Side-chain size and shape in a minibinder against anaerobic ribonucleoside-triphosphate reductase-activating protein

How do you fit helices against a surface made mostly of loops? That is the problem posed by this site on the anaerobic ribonucleoside-triphosphate reductase-activating protein. Aliphatic and aromatic side chains sit alongside a cysteine, a glutamate and exposed backbone, so a binder has to cover the greasy parts while leaving the polar groups with water or a hydrogen-bonding partner.

Target sequence: MNYAKIVPCDIANGEGVRVTLFVQGCNHHCPGCQNPTTWDPNGGQPFTDETLDKIVDLLRPEYIQGLTLTGGDPLLPGNRETVEKIVRRVWQEFEEKKDVWLWTGYKWEDLWNQDSLVVEILANINVLVDGPFIEAEKDISLPYMGSKNQRVIDIKWSLGYKEPTLWWTQEEKGK

Starting minibinder, 80 residues: SREFYRRAQEFYDRFERMGFDRRAINILKALGQMAAEGGVTAEQLREIHEQLLRKYSGLSPAQREVVKEFFQLAIARVQQ

A model of the two together, with the target as the first chain:
């Protein structure tokens, strides 16, 4: 797997102050995509064990809430083996002390039928932002989403019910 | 370093009195800790300041000025 960049102090892509990894590789090619330079799986730099060690070190301070996986698509088939390694290592180092957020152009309903490695990745993350960017549904006022069709999904609750449960609760929406 | 934490706490109290979103206050507190502990550069703080104003684009001019003052305090801390 290749990656475009690591943002050690990110407030744009999830809750709190985060370390954000922008991976390379995407097959969705959404019209109006904000990151078309991340489509090429051979762009950017090689992701290595040293890269993973650096991410773990960036996550150690108490004021860093967690890790965000975004960029191209972390669930692109060619990325899944490395992404599973990343989320497993983060769980091993921090358990519940650090959360993991992941953006994908795939939908929750379609992920269960793709491969077992996706299930292992989902078991080690907290929040999934699913769905492709759709320019006709663009809304810059949305938290964490580029377009209204996307969802912010609580993985632990969604796995328990075997259906998508929004991380965005009625209590956060108004009470 | 005790003086920085004291001044930072005065800003956190101002953010609460001015009605800042709780999530924004939590981010600002985390940034204050990072500045105190040397976990961030002045360049990174300037970039985060711009990101915060975009994320919270509904802030009033008075709220934006207090945020700016806080970032000036944090930048001064990391440049020492």
């Amino acid at each position: 797997m290749n990656y475009a960049k690591i943002v050690p102090c990110d407030i744009a892509n999830g809750e709190g102050v985060r370390v954000t990894l922008f991976v390379q590789g995407c097959n969705h090619h959404c019209p109006g995509c904000q990151n078309p330079t991340t489509w090429d799986p051979n762009g950017g730099q090689p992701f290595t064990d040293e890269t993973l060690d650096k991410i773990v070190d960036l996550l150690r301070p108490e004021y860093i809430q967690g890790l965000t996986l975004t960029g191209g698509d972390p669930l692109l088939p060619g990325n899944r083996e490395t992404v599973e390694k990343i989320v497993r290592r983060v769980w091993q180092e921090f358990e519940e002390k650090k959360d993991v957020w992941l953006w994908t152009g795939y939908k929750w309903e379609d992920l269960w039928n793709q491969d077992s490695l996706v299930v292992e990745i989902l078991a080690n993350i907290n929040v999934l932002v699913d769905g492709p960017f759709i320019e006709a549904e663009k809304d810059i006022s949305l938290p964490y989403m580029g377009s209204k069709n996307q969802r912010v999904i609580d993985i632990k609750w969604s796995l328990g019910y075997k259906e998508p449960t929004l991380w965005w609760t009625q209590e956060e929406k108004g009470k | 370093s005790r003086e920085f934490y004291r001044r930072a706490q005065e800003f956190y109290d101002r953010f609460e009195r001015m009605g800042f979103d709780r999530r924004a206050i939590n981010i600002l507190k985390a940034l204050g800790q990072m500045a105190a502990e040397g976990g961030v550069t002045a360049e990174q703080l300037r970039e985060i300041h711009e990101q915060l104003l975009r994320k919270y684009s509904g802030l009033s001019p008075a709220q934006r000025e207090v945020v700016k003052e806080f970032f000036q305090l944090a930048i001064a801390r990391v440049q020492q």

All structures here are computed, and every gain, loss or tie is a prediction rather than a measurement.

The starting design met the target with two helices. On binder helix 2, R23 formed a salt bridge with target E15, I27 lay against target G16, and A30, Q33 and M34 gathered around target Y63, with M34 also reaching target C9. On binder helix 3, I48, Q51 and L52 surrounded target I11, and I48 touched target C9 too. Binder K55 hydrogen-bonded to the backbone of target I11 and G14 and leaned on target Y144. Each variant was a single mutation in the current lead, meaning the best design up to that point, and was compared with it.

1. M34Y ranked worse than the starting design, which remained the current lead. On helix 2, the tyrosine touched target C9 and Y63, just as the methionine had. The contacts alone do not explain the drop, but a broad, rigid ring may be harder to accommodate here than a flexible chain.

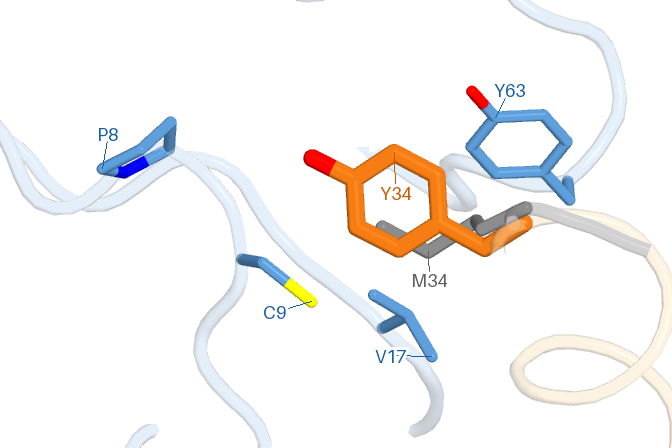
Binder mutation M34Y near target P8, C9, V17 and Y63, with the old side chain in gray, the new one in orange and target residues in blue. These views use one predicted model apiece and draw its polar contacts as dashes; the discussion ignores those that don't recur across predictions.

2. I48L outperformed the starting design in silico and became the current lead. Either side chain at this helix 3 position lay against target C9 and I11, but with leucine present, binder L31 also made contact with target V17. Leucine is the same size as isoleucine and branches one carbon farther from the backbone, which generally suits a helix better. That change of shape may have let both helices settle more snugly on the target.

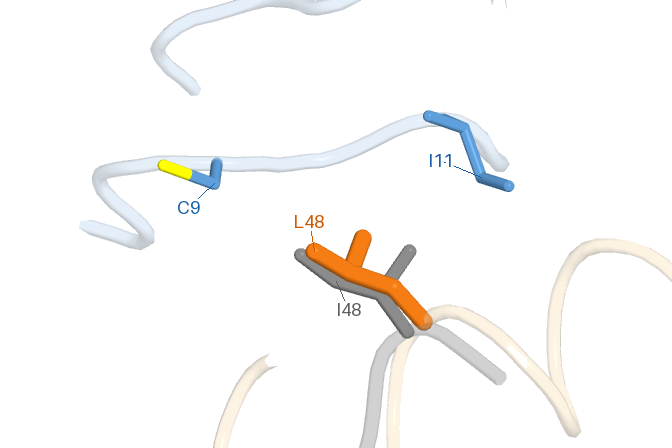
Binder mutation I48L beside target C9 and I11.

3. D21P left the ranking about the same and was not kept. The aspartate, in a binder loop, only grazed target G174, and the proline had no lasting contact with the target. Nearby, binder R23 picked up a contact with target W167, but neither that nor the more constrained backbone of proline brought a clear advantage.

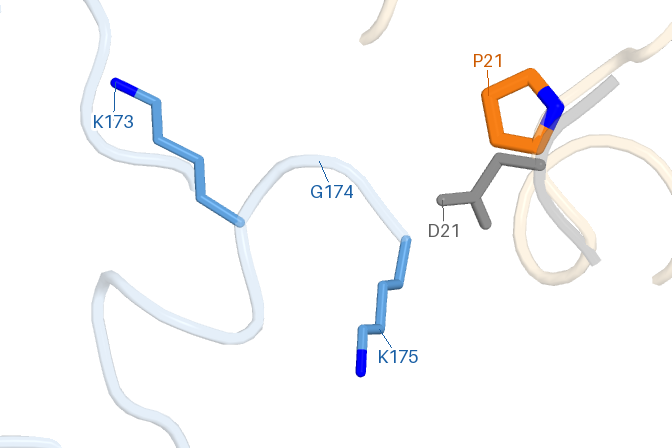
Binder mutation D21P with target K173, G174 and K175.

4. Q51A was predicted to boost binding, and it joined I48L in the current lead. Glutamine on helix 3 had rested against target I11, and alanine preserved that contact with only a methyl group. A plausible reading is that the polar amide offered little beside a hydrophobic isoleucine. Alanine also favors helices and has no flexible side chain to immobilize on binding.

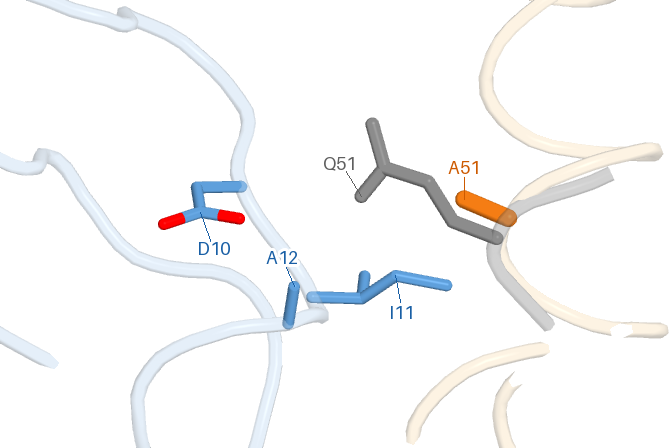
Binder mutation Q51A next to target D10, I11 and A12.

5. K55R underperformed in silico, so the lysine stayed. Arginine on helix 3 retained the hydrogen bonds to the backbone of target I11 and G14, and added a salt bridge with target E15 and a hydrogen bond to target Y144. Those additions do not account for a worse result. Possibly they failed to repay the cost of stripping water from the polar groups, or the wide guanidinium group fitted this loop less comfortably than lysine's compact tip.

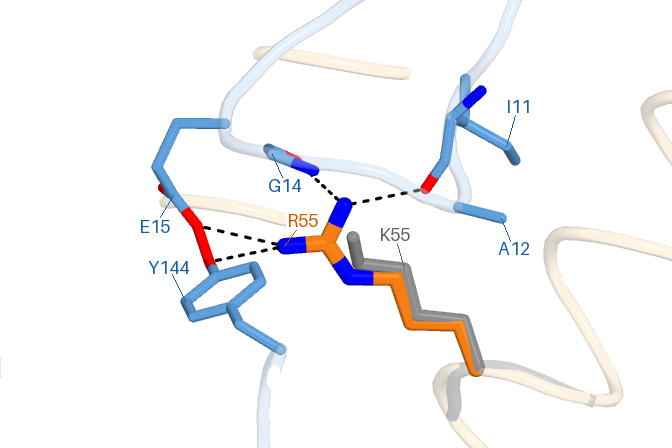
Binder mutation K55R among target I11, A12, G14, E15 and Y144.

6. L48F ranked far worse than the current lead and was dropped. Phenylalanine still reached target C9 and I11, but the contact between binder L31 and target V17, which had arrived with leucine at 48, disappeared. The larger ring may have acted as a wedge, keeping its own partners while holding the neighboring helix away from the target.

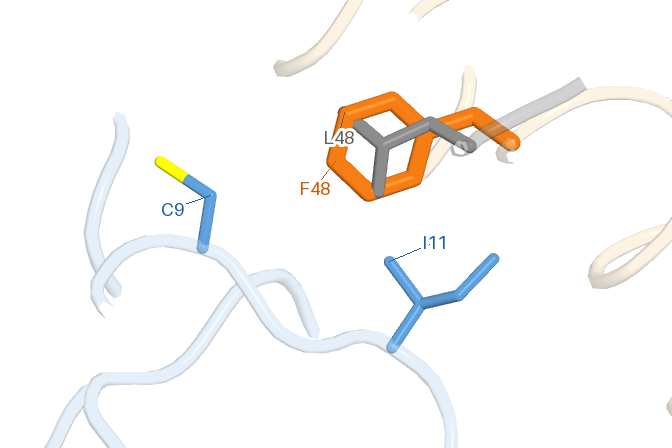
Binder mutation L48F beside target C9 and I11.

7. A30S made no appreciable difference to the ranking, and alanine was retained. In the current lead this helix 2 residue sat against target V17, whereas serine only brushed V17 and target Y63. Meanwhile, binder K55 gained a hydrogen bond and packing with target Y144. The two changes may have offset each other, or serine may simply be small enough to be tolerated.

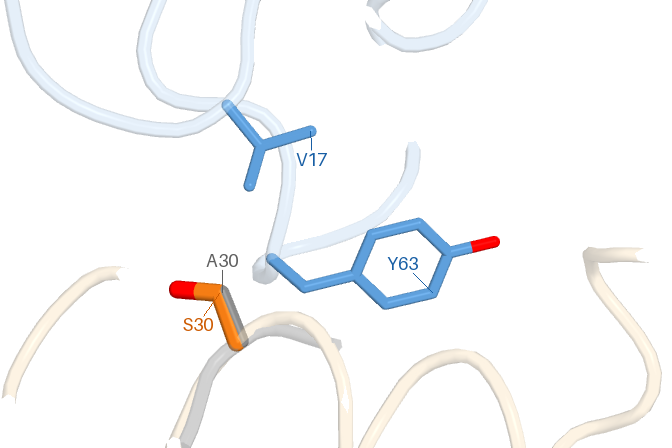
Binder mutation A30S with target V17 and Y63.

8. A30L was predicted to diminish binding sharply and was set aside. Alanine had fitted against target V17, but the leucine variant could not be placed reliably on the target, so it offered no contacts to interpret. Given that serine was tolerated, the likeliest inference is that helix 2 passes too close to the target here to admit a large side chain.

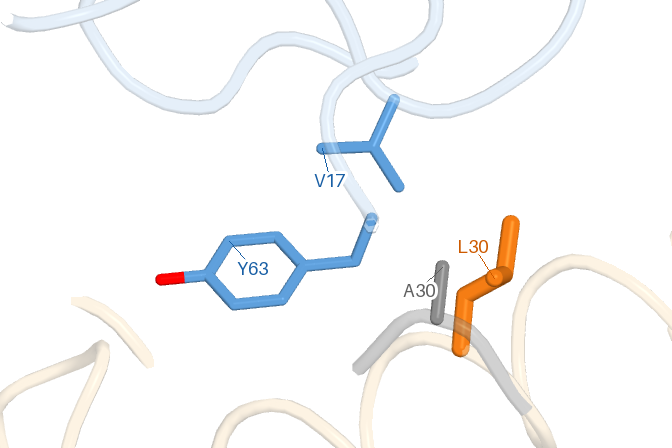
Binder mutation A30L with target V17 and Y63.

9. K55F ranked worse, leaving the current lead unchanged. The ring lay against target A12 and Y144 but could not replace lysine's hydrogen bonds to the backbone of target I11 and G14. Binder R23 also lost its packing against target E15. Together with the arginine result, this suggests that the target loop prefers a slender hydrogen-bond donor, and that hydrophobic contact is a poor substitute.

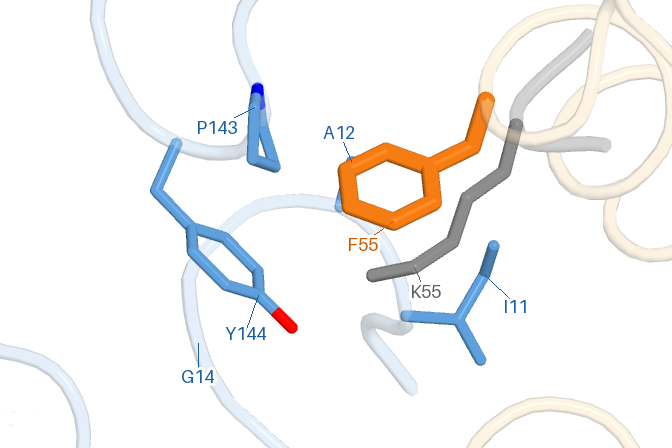
Binder mutation K55F among target I11, A12, G14, P143 and Y144.

10. M34A ranked better and was carried forward alongside I48L and Q51A. Methionine had spanned target C9 and Y63. Alanine kept only the Y63 contact, while V40 in the adjoining binder loop came into contact with C9. With tyrosine worse than methionine and alanine better, the trend suggests that less bulk at 34 lets this part of the binder approach more closely.

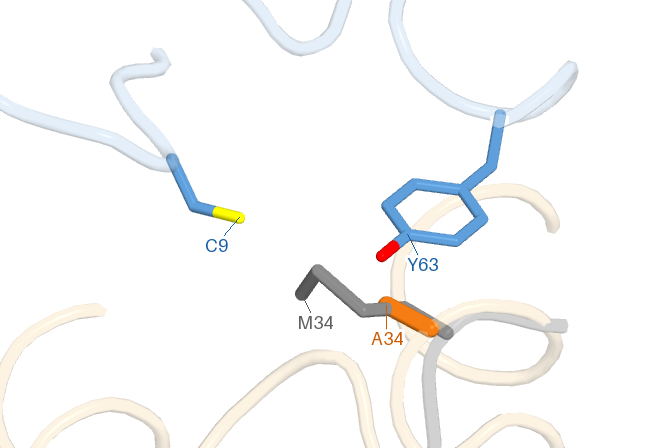
Binder mutation M34A near target C9 and Y63.

11. L48A underperformed the current lead in silico, and leucine was kept. Where leucine had covered both target C9 and I11, alanine made only glancing contact with I11. Binder K55 gained packing against target Y144, evidently without making up the difference. Shortening this side chain probably left a hydrophobic space underfilled, the opposite of the problem inferred for phenylalanine.

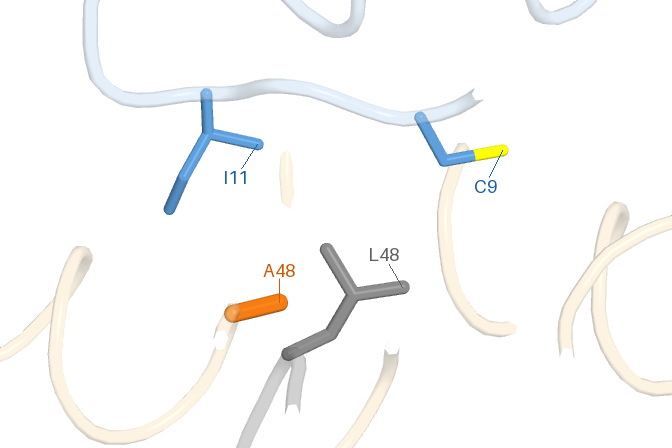
Binder mutation L48A beside target C9 and I11.

12. G39L was predicted to diminish binding and was not adopted. The loop glycine had only skimmed target C9 and Y63, while leucine settled against target P61 and Y63. However, binder A30 lost its contact with target V17, and binder Q33 and E37 lost theirs with target Y63. Binder K55 gained a hydrogen bond and packing with target Y144. The leucine may have displaced helix 2, either through bulk or because the loop needs a backbone shape that glycine adopts more easily.

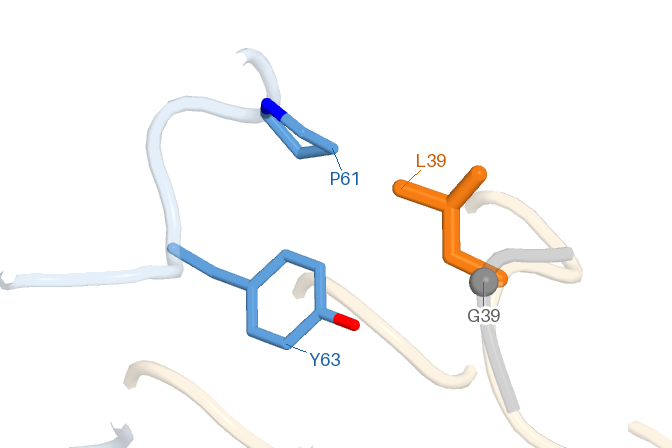
Binder mutation G39L next to target P61 and Y63.

13. Y56F came out about level with the current lead, which kept its tyrosine. Neither residue at this binder loop position engaged the target consistently. The mutation removes only a hydroxyl group, which apparently mattered little to the modelled complex.

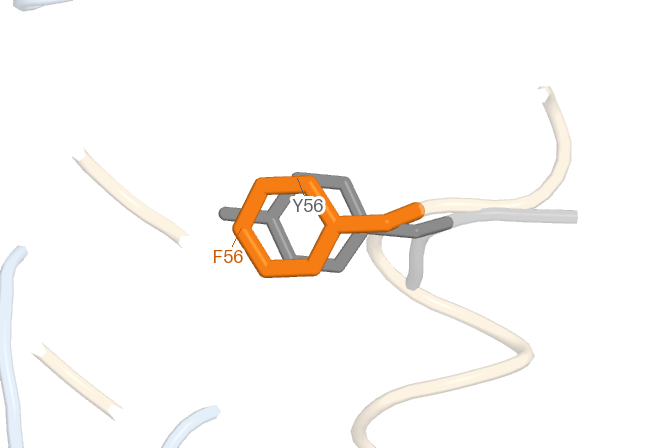
Binder mutation Y56F, with no target residue near enough to be drawn.

14. A76S was essentially neutral in silico and was not carried forward. The position lies on helix 4, and neither alanine nor serine held a contact with the target. A small polar substitution outside the interface would be expected to change little, provided the fold tolerates it.

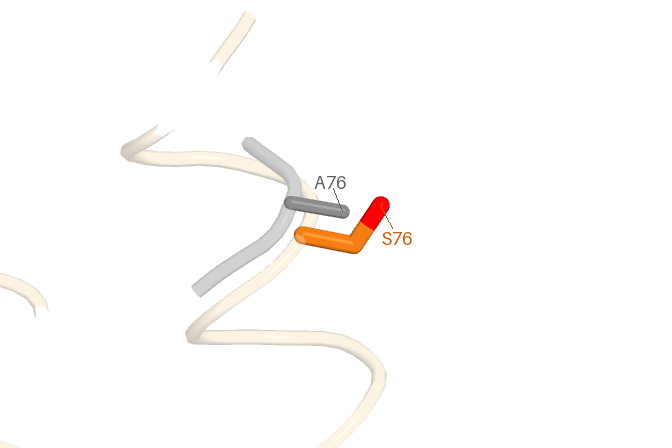
Binder mutation A76S, with no target residue within drawing range.

15. D21P, now tried in a lead containing Q51A and M34A, again ranked about the same and was left out. This time neither aspartate nor proline had a persistent target contact. Binder R23 gained a salt bridge with target E171 to no clear benefit, perhaps because exposed charges are already well satisfied by water.

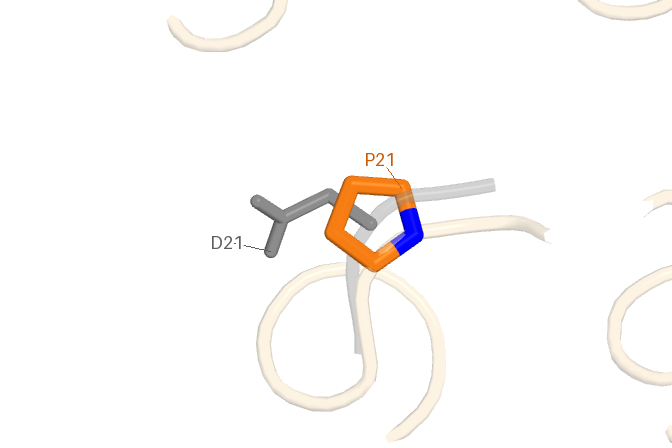
Binder mutation D21P, with no target residue close enough to appear.

16. L31G ranked far worse and was rejected. Leucine on helix 2 had rested on target V17, and glycine lost that contact. The effect also spread, as binder V40 and L48 came away from target C9 and binder L52 from target I11. This suggests that L31 supports the surrounding hydrophobic cluster, although glycine's tendency to destabilize helices may also have contributed.

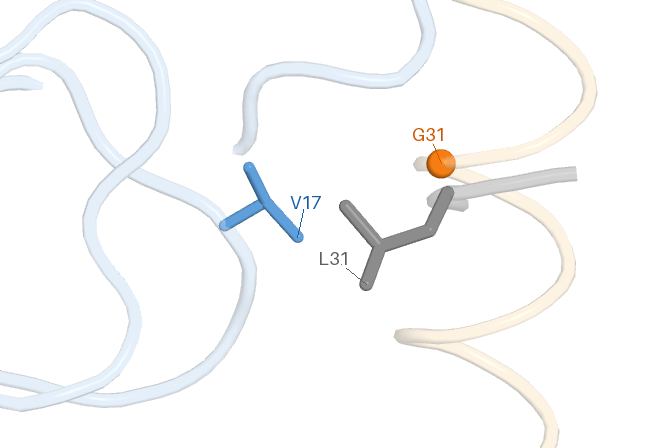
Binder mutation L31G beside target V17.

The best design overall was variant 10, which carried I48L, Q51A and M34A. It ranked far better than the starting design, and its interface was predicted with confidence.

Its sequence: SREFYRRAQEFYDRFERMGFDRRAINILKALGQAAAEGGVTAEQLRELHEALLRKYSGLSPAQREVVKEFFQLAIARVQQ

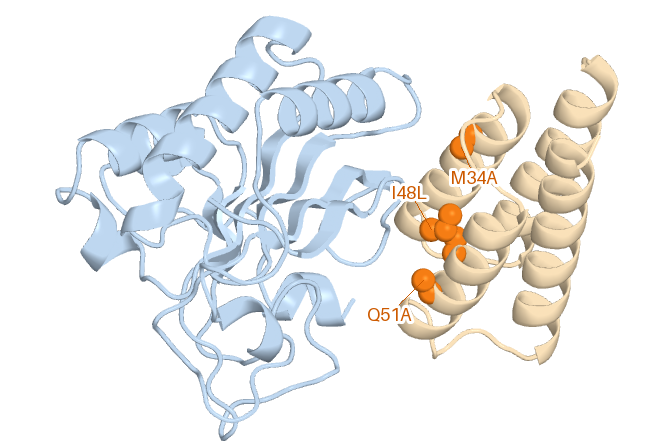
The whole final complex, with the target in pale blue, the binder in pale orange and the side chains changed by M34A, I48L and Q51A as orange spheres.

So what does this target want from a binder? The predictions favor a closely fitted aliphatic cluster over target C9, I11 and V17, supplied by binder I27, L31, V40, L48 and L52. Of these, only 31 and 48 were varied. Leucine at 31 was strongly preferred to glycine, and at 48 leucine beat isoleucine, alanine and phenylalanine, so both volume and shape appear to count. Around that cluster, the predictions favor small residues: alanine or serine at binder position 30, alanine at 34 against target Y63, alanine at 51 against target I11, and glycine at 39. Binder Q33 and E37 completed the modelled contact with target Y63, and lysine was the preferred residue at 55 for hydrogen bonding to the backbone of target I11 and G14.

The predictions argue against bulky residues at binder positions 30, 34 and 39, against overfilling or underfilling 48, against removing the side chain at 31, and against arginine or phenylalanine at 55. They also give little reason to chase extra contacts at the edge of the site, since no variant that added one with target Y144, W167 or E171 ranked better.